Our target was a site-specific integrase from Sphingomonas aurantiaca: MPKNLYVRAGIYWARFKVRGVEYRESLRTRSERVAVKRLALLREQVEDESVFGAAGPISWADAVVSWSQRISTAVGAQTYTRYLCSLRQVRGHFDQLSVQQISADVLKELIKARRRAGVKNATIRRDLTAVSSVLDNAADEGWISDNPAVGLNRRRIVPERIERDRSASGSVDRDGLPAPRPTCA

Our starting design was a minibinder of 69 residues: SIISEFPENVRDAREQGFNPEIIEAAEEEFQRRVDAIRADGDLSEEEKERKMREVFLETMIIIYLGDDQ

A model of the two together, with the target as the first chain:
Amino acid sequence: MPKNLYVRAGIYWARFKVRGVEYRESLRTRSERVAVKRLALLREQVEDESVFGAAGPISWADAVVSWSQRISTAVGAQTYTRYLCSLRQVRGHFDQLSVQQISADVLKELIKARRRAGVKNATIRRDLTAVSSVLDNAADEGWISDNPAVGLNRRRIVPERIERDRSASGSVDRDGLPAPRPTCA
Amino acid sequence: SIISEFPENVRDAREQGFNPEIIEAAEEEFQRRVDAIRADGDLSEEEKERKMREVFLETMIIIYLGDDQ
Repeated sequence: MPKNLYVRAGIYWARFKVRGVEYRESLRTRSERVAVKRLALLREQVEDESVFGAAGPISWADAVVSWSQRISTAVGAQTYTRYLCSLRQVRGHFDQLSVQQISADVLKELIKARRRAGVKNATIRRDLTAVSSVLDNAADEGWISDNPAVGLNRRRIVPERIERDRSASGSVDRDGLPAPRPTCA
Repeated sequence: SIISEFPENVRDAREQGFNPEIIEAAEEEFQRRVDAIRADGDLSEEEKERKMREVFLETMIIIYLGDDQ
């Protein structure tokens, strides 16, 4: 009999401890080979839940603070400020959520809301990049199992096809003056 | 040095209409923390630079995200 398995009424059951808590659960199978596979998956899920449960819900604001501490050597001041601009613009969508509650559906609703507000696709993609950076840090901290923004098909949701603007407004300062610093708008 | 970027970033925040009471408090705390790092004789210049960068990043998050919206 493999470790952490036992049979009850012809059905395989798991019994194991994680962080001192004992778990007993039916693996709903009469096959030892299937039971071994299901035990491994169950143990992984319980270990993940134990880590997240021990931390409790992490607010979006706390996730952003943690992210800023991680990014401190990775980017320069202007890049960091651009991230903060995006995070400010979208914070109303996340302020009432824990980081564990931010699903792909939450991110899709953000995109829909930004489109309804008339925000350009390039700006929405930049906003999602900043949000994804925070969620990468949350996953690295173990608060979530994966980054929900990674599974989001941005090409289908925020298409890159942008008509080129021949008026060339982006090359506007020809007087030799420094380009203005980016703003949050 | 990232510390030299702080005055311009605060000016930009004021021009964008961010909360002036939060900005003022953040400026006072920034200066206090930077002065403490500069005065710390146990830190190498590299360690001081790293700590001042952290202070900058934390202060800017307070300015950009610290108000009630």

The site consisted of two target helices, one running from Trp60 to Ser72 and the other from Ala77 to Arg91, and the short loop between them. It offered nonpolar and aromatic surface at Val65, Tyr80, Leu84 and Leu87, bordered by the positive charges of Arg88 and Arg91. All structures here were computed models, and all outcomes were predictions drawn from them, not measurements.

At the start, the binder's third helix laid Phe56, Leu57, Ile61, Tyr64 and Leu65 across this surface, while its Asp67 paired with the two arginines. Its first helix reached the target's Ala77 and Thr81 and the tail around Arg181. Each step made substitutions in the template, meaning the best design so far.

We began with N9S/D67T, which made the modelled interaction much weaker. The binder's Asn9 had hydrogen-bonded to target Thr81, whereas the shorter serine found no lasting partner. Uncharged Thr67 lost the salt bridges to the target's Arg88 and Arg91, and the binder's Gln16 and Tyr64 let go of the tail. Losing the charge pairing may have mattered, but the substitutions could not be judged separately. The starting design remained the template.

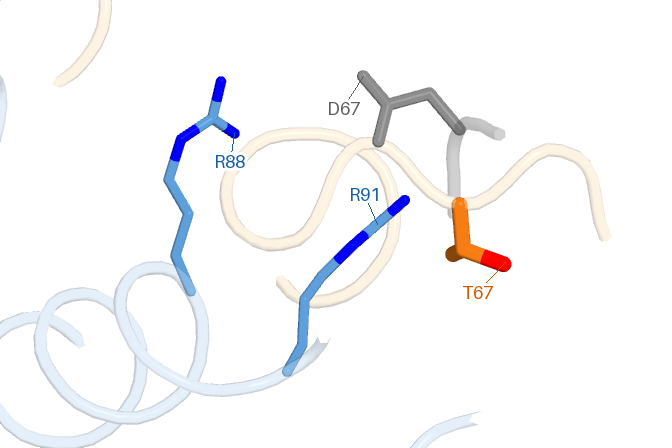
D67T is shown with target Arg88 and Arg91, the old side chain in gray, the new one in orange and the target's residues in blue. Each close-up shows one of several predicted models, with close polar atoms joined by dashes; some don't hold up in repeat predictions, and the text doesn't count them.

Next came I2T/E8T, which fell far behind in the prediction and was dropped. On the binder's first helix, Ile2 had rested against target Ala77, and Glu8 had formed a salt bridge with target Arg181. Neither threonine held a steady contact, suggesting that this small polar side chain could replace neither the nonpolar bulk of one nor the charge and reach of the other.

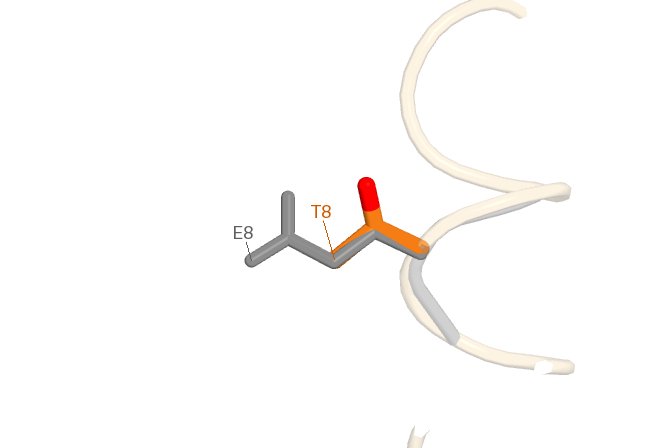
E8T is shown with the old binder laid onto the new pose, and no target residue near enough to draw.

In step three, N9S/V10T/L57F was predicted to strengthen binding. The binder's Leu57 had lain against target Ser72 and Tyr80. Phenylalanine kept those contacts and extended to Val75 in the target's loop, so its broad ring plausibly filled this corner better. Elsewhere on the binder, Met60 gained contact with Tyr80, Ser9 this time hydrogen-bonded to Thr81, and position 10 stayed out of the interface. No single substitution could claim the gain, and all three entered the new template.

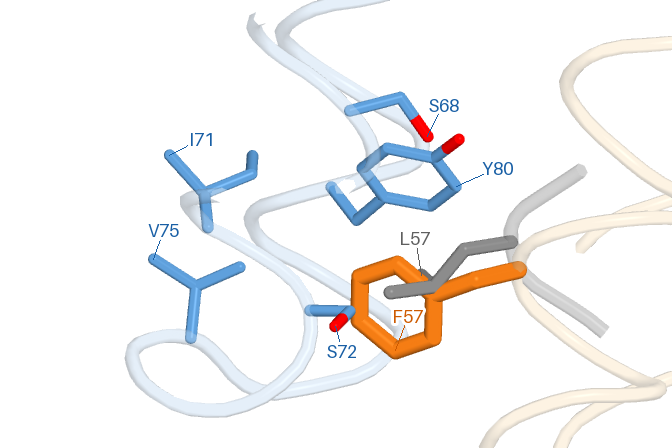
L57F is shown among target Ser68, Ile71, Ser72, Val75 and Tyr80.

I2F/F57M/L65G was computed to be unfavorable, and the template stood. The binder's Phe2 added target Gly76 to its contact with Ala77, while flexible Met57 touched target Ile71 in place of Val75. Glycine at binder position 65 removed the side chain that had met the target's Val65, leaving a backbone hydrogen bond to Arg91. The pose shifted, and binder Asp67 lost its salt bridge to Arg88. Glycine also tends to destabilize helices, which may have added to the cost.

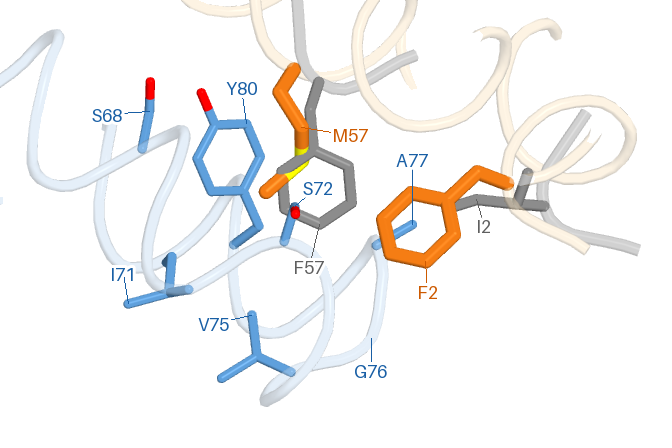
F57M and I2F are shown with target residues including Ile71, Ser72, Val75, Gly76, Ala77 and Tyr80.

With R53K/F56A/F57Y, the modelled interaction got much weaker, and nothing was kept. The binder's Arg53 had hydrogen-bonded to the target backbone at Ser72 and Val75, but lysine, lacking arginine's forked head, held only Ser72. Ala56 gave up the contacts that Phe56 had made with target Ala77 and Tyr80. Tyr57 did form new hydrogen bonds to the target backbone from Val75 to Ala77, yet these were apparently too little to compensate.

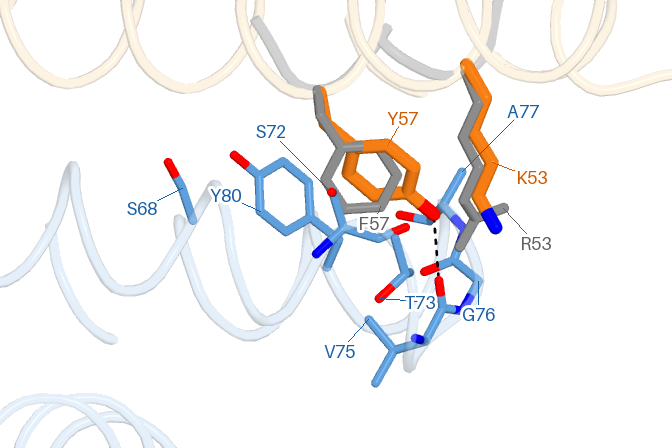
F57Y and R53K are shown with target residues including Ser72, Val75, Gly76, Ala77 and Tyr80.

Step six, E5D/Q16A/D67T, left the prediction essentially unchanged. Despite their shorter side chains, the binder's Asp5 still touched target Ala77 and its Ala16 still touched Cys85, although the backbone hydrogen bond from position 16 moved from target Arg88 to Gln89. Thr67 lost the salt bridge but stayed against Arg88. These positions therefore looked tolerant in this setting, and the template was retained.

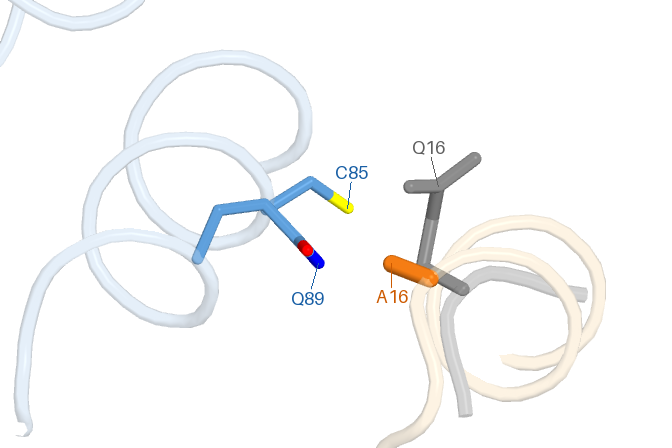
Q16A is shown beside target Cys85 and Gln89.

D12G/Y64V was predicted to weaken binding greatly and was discarded. The binder's Asp12 had only grazed target Thr81 and Cys85, but its Tyr64 had been lodged among the target's Val64, Leu84, Leu87 and Arg91. After the substitutions the binder adopted a different pose, with its new valine against Tyr80, Thr81 and Leu84 and its glycine brushing Ser72 and Thr73. Valine was probably too short to stand in for the ring, and both new residues are also relatively poor helix formers.

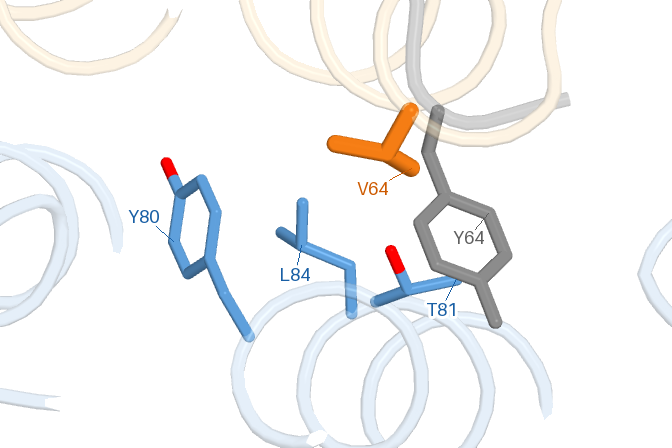
Y64V is shown with target Tyr80, Thr81 and Leu84, the old binder laid onto the new pose.

F57G/I61H came out about level with the template in the prediction and did not replace it. Without a ring, binder position 57 kept only its backbone hydrogen bond to target Tyr80, and position 61 exchanged target Ser68 for Arg28. The pose shifted, bringing binder Ile22 against target Arg30 and binder Glu29 into a salt bridge with target Arg8, though also near a like charge from binder Arg32. The new contacts may have offset the missing ring, so this step said little about its value in the earlier pose.

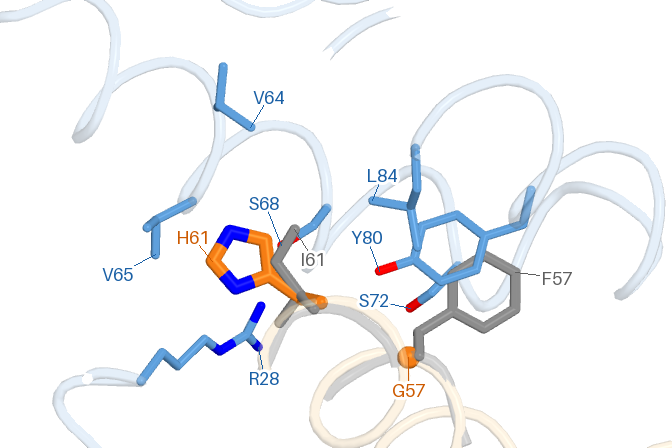
F57G and I61H are shown with target residues including Arg28, Ser68, Ser72 and Tyr80, the old binder laid onto the new pose.

In step nine, M60F/L65I came out behind in the prediction and was set aside. The binder's Met60 had touched target Tyr80, and phenylalanine spread further, onto Thr81 and Leu84. Ile65 met target Val65 just as leucine had. Binder Tyr64 gained a hydrogen bond to target Trp60, while binder Ile2 slipped off Ala77. These contacts did not readily explain the setback: touching more of the target was no guarantee of improvement.

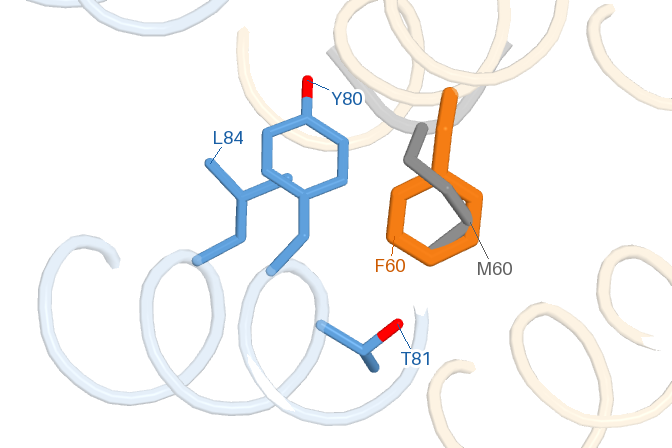
M60F is shown against target Tyr80, Thr81 and Leu84.

S9T/Y64M weakened the modelled interaction, leaving the template in place. The binder's Ser9 had hydrogen-bonded to target Thr81, which the branched threonine scarcely reached. Met64 kept contact with target Leu84 but lay toward Thr81 and Cys85, away from the patch at Val64, Leu87 and Arg91 that tyrosine had covered. As in step seven, a residue without a ring failed to occupy that patch, although again a second substitution could have shared the blame.

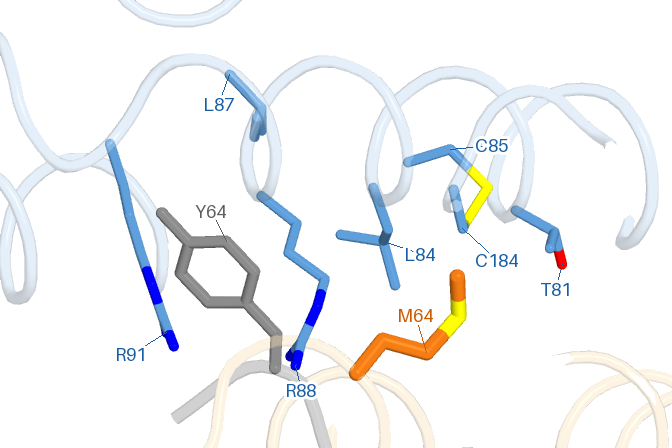
Y64M is shown with target residues including Thr81, Leu84, Cys85, Leu87, Arg88 and Arg91.

Then R53K/F57L was computed to be strongly unfavorable and was not adopted. Both substitutions withdrew the binder from target Val75. Lys53 lost arginine's hydrogen bond to its backbone, and Leu57 still met Ser72 and Tyr80 but fell short of the valine. Together with step five, this suggested that holding the target's loop mattered in this pose, though neither step tested lysine alone.

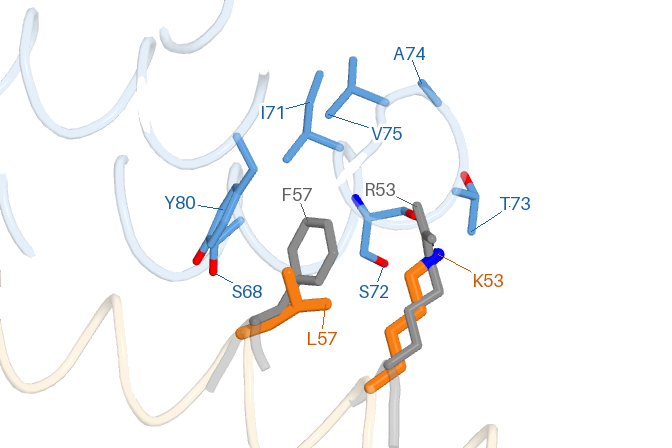
F57L and R53K are shown with target Ser68, Tyr80 and the stretch from Ile71 to Val75.

With M60L/I61L, the modelled interaction got stronger. The binder's Leu60 preserved methionine's contact with target Tyr80, while Leu61 kept isoleucine's contact with target Ser68 and added Val65. Binder Tyr64 also hydrogen-bonded to target Trp60, but that bond had appeared in step nine without an overall gain. Leucine is less flexible than methionine and suits a helix better than isoleucine, so a steadier, closer fit was a reasonable explanation. The pair went forward together in the new template.

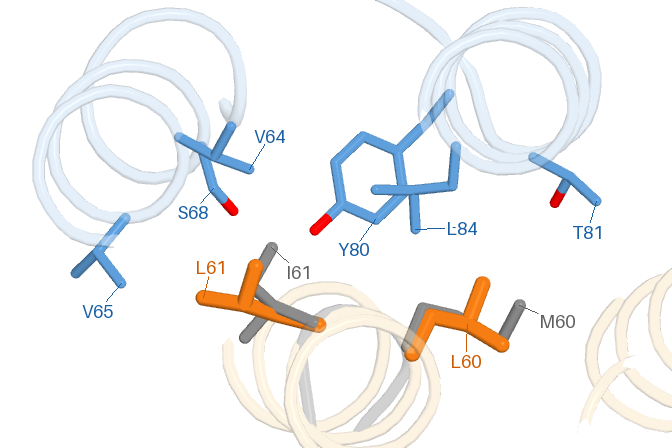
I61L and M60L are shown with target Val64, Val65, Ser68, Tyr80, Thr81 and Leu84.

L60E/Y64F landed far behind this template in the prediction and was rejected. Glutamate replaced the binder's leucine with a negative charge against target Tyr80 and Leu84, where shedding water without a compensating charge would probably be costly. Phe64 retained tyrosine's packing but had no hydroxyl to offer target Trp60. The pose shifted, and binder Ser9 moved from target Thr81 to Arg88. Either substitution, or both, could have caused the decline.

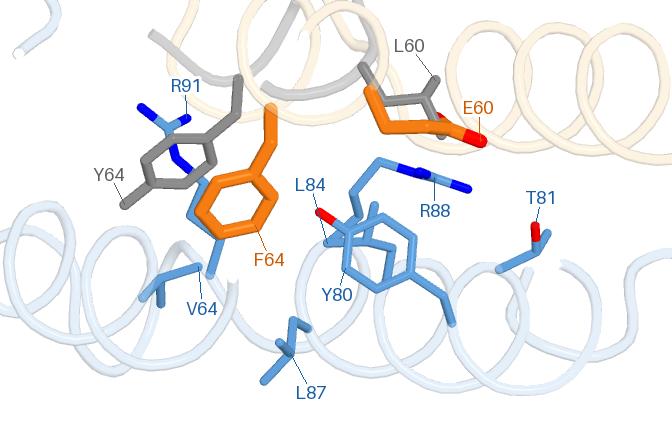
Y64F and L60E are shown with target residues including Val64, Tyr80, Leu84, Leu87 and Arg91, the old binder laid onto the new pose.

D67T/Q69N made no appreciable difference to predicted binding, so the template stayed. Binder position 69 had no stable contact before or after, and Thr67 lost aspartate's salt bridge to target Arg88, merely brushing Arg91. The binder's first helix released Thr81 and Cys85, while its Glu5 and Glu8 paired with target Arg181, perhaps balancing the losses. D67T had now appeared in two neutral steps, which argued against treating this charge as essential on the evidence of step one.

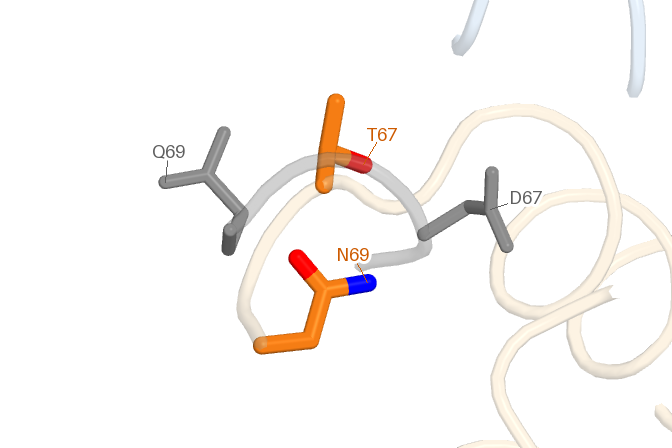
D67T and Q69N are shown with the old binder laid onto the new pose, and no target residue within drawing distance.

L61H/D68Q was computed to be roughly neutral and was not carried forward. Where the binder's Leu61 had sat against target Val65 and Ser68, the more polar histidine made only glancing contacts. Binder Asp68 had lacked a steady partner, whereas glutamine lay against target Arg91 and hydrogen-bonded to Asp95. The pose shifted, and the first helix again traded Thr81 and Cys85 for Arg181. Gains at the edges may have made up for looser packing in the middle.

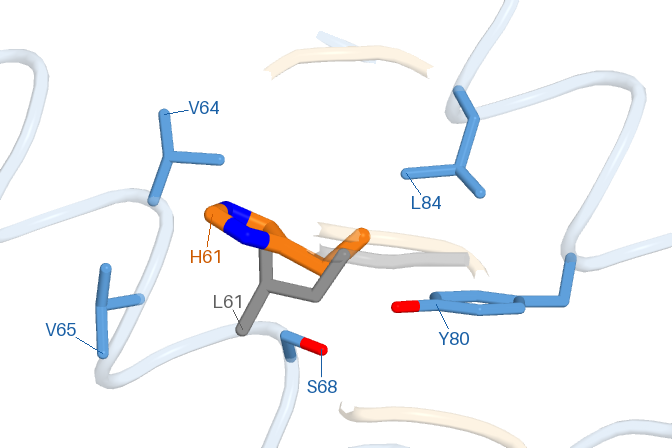
L61H is shown among target Val64, Val65, Ser68, Tyr80 and Leu84.

The best design overall was the template from step twelve, carrying N9S/V10T/L57F/M60L/I61L. It came out far ahead of the start in the prediction, and its interface was modelled with confidence.

Its sequence was: SIISEFPESTRDAREQGFNPEIIEAAEEEFQRRVDAIRADGDLSEEEKERKMREVFFETLLIIYLGDDQ

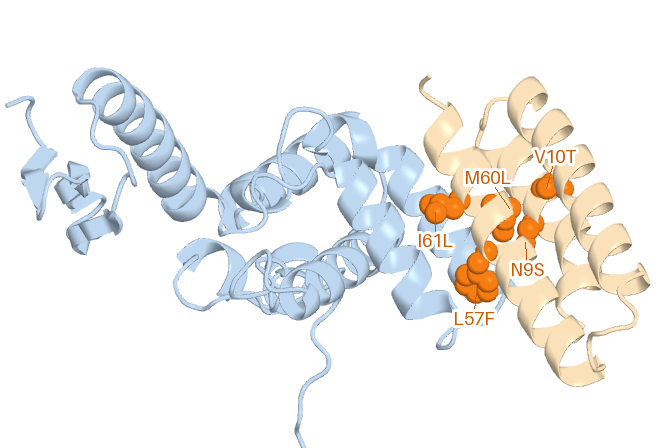
The whole final complex is shown with the target in pale blue, the binder in pale orange and the side chains that differ from the start as orange spheres.

So what did this target want from a binder? Because the substitutions always came in groups, the preferences at each position remained inferences. The predictions favored an interface carried by the binder's third helix. At one end, Arg53 hydrogen-bonded to the target backbone at Ser72 and Val75, while aromatic Phe56 and Phe57 covered Val75, Ala77 and Tyr80. In the middle, leucines at binder positions 60, 61 and 65 supplied medium-sized nonpolar surface against target Tyr80, Ser68 and Val65. Binder Tyr64 set its ring among the target's Val64, Leu84 and Leu87 and offered its hydroxyl to Trp60. On the first helix, a small polar Ser9 suited target Thr81, and nonpolar Ile2 suited Ala77. Binder positions 5, 16 and 67 to 69 appeared more forgiving.

The predictions generally went against designs that put lysine at binder position 53, removed the ring at 56 or 64, placed a charge or a bulky ring at 60, or introduced glycine at 12 or 65. Glycine at 57 and histidine at 61 broke even only in shifted poses with new contacts elsewhere. Above all, the predictions favored a closely fitting nonpolar helix face, with arginine and phenylalanine at the target's loop and tyrosine between its two helices.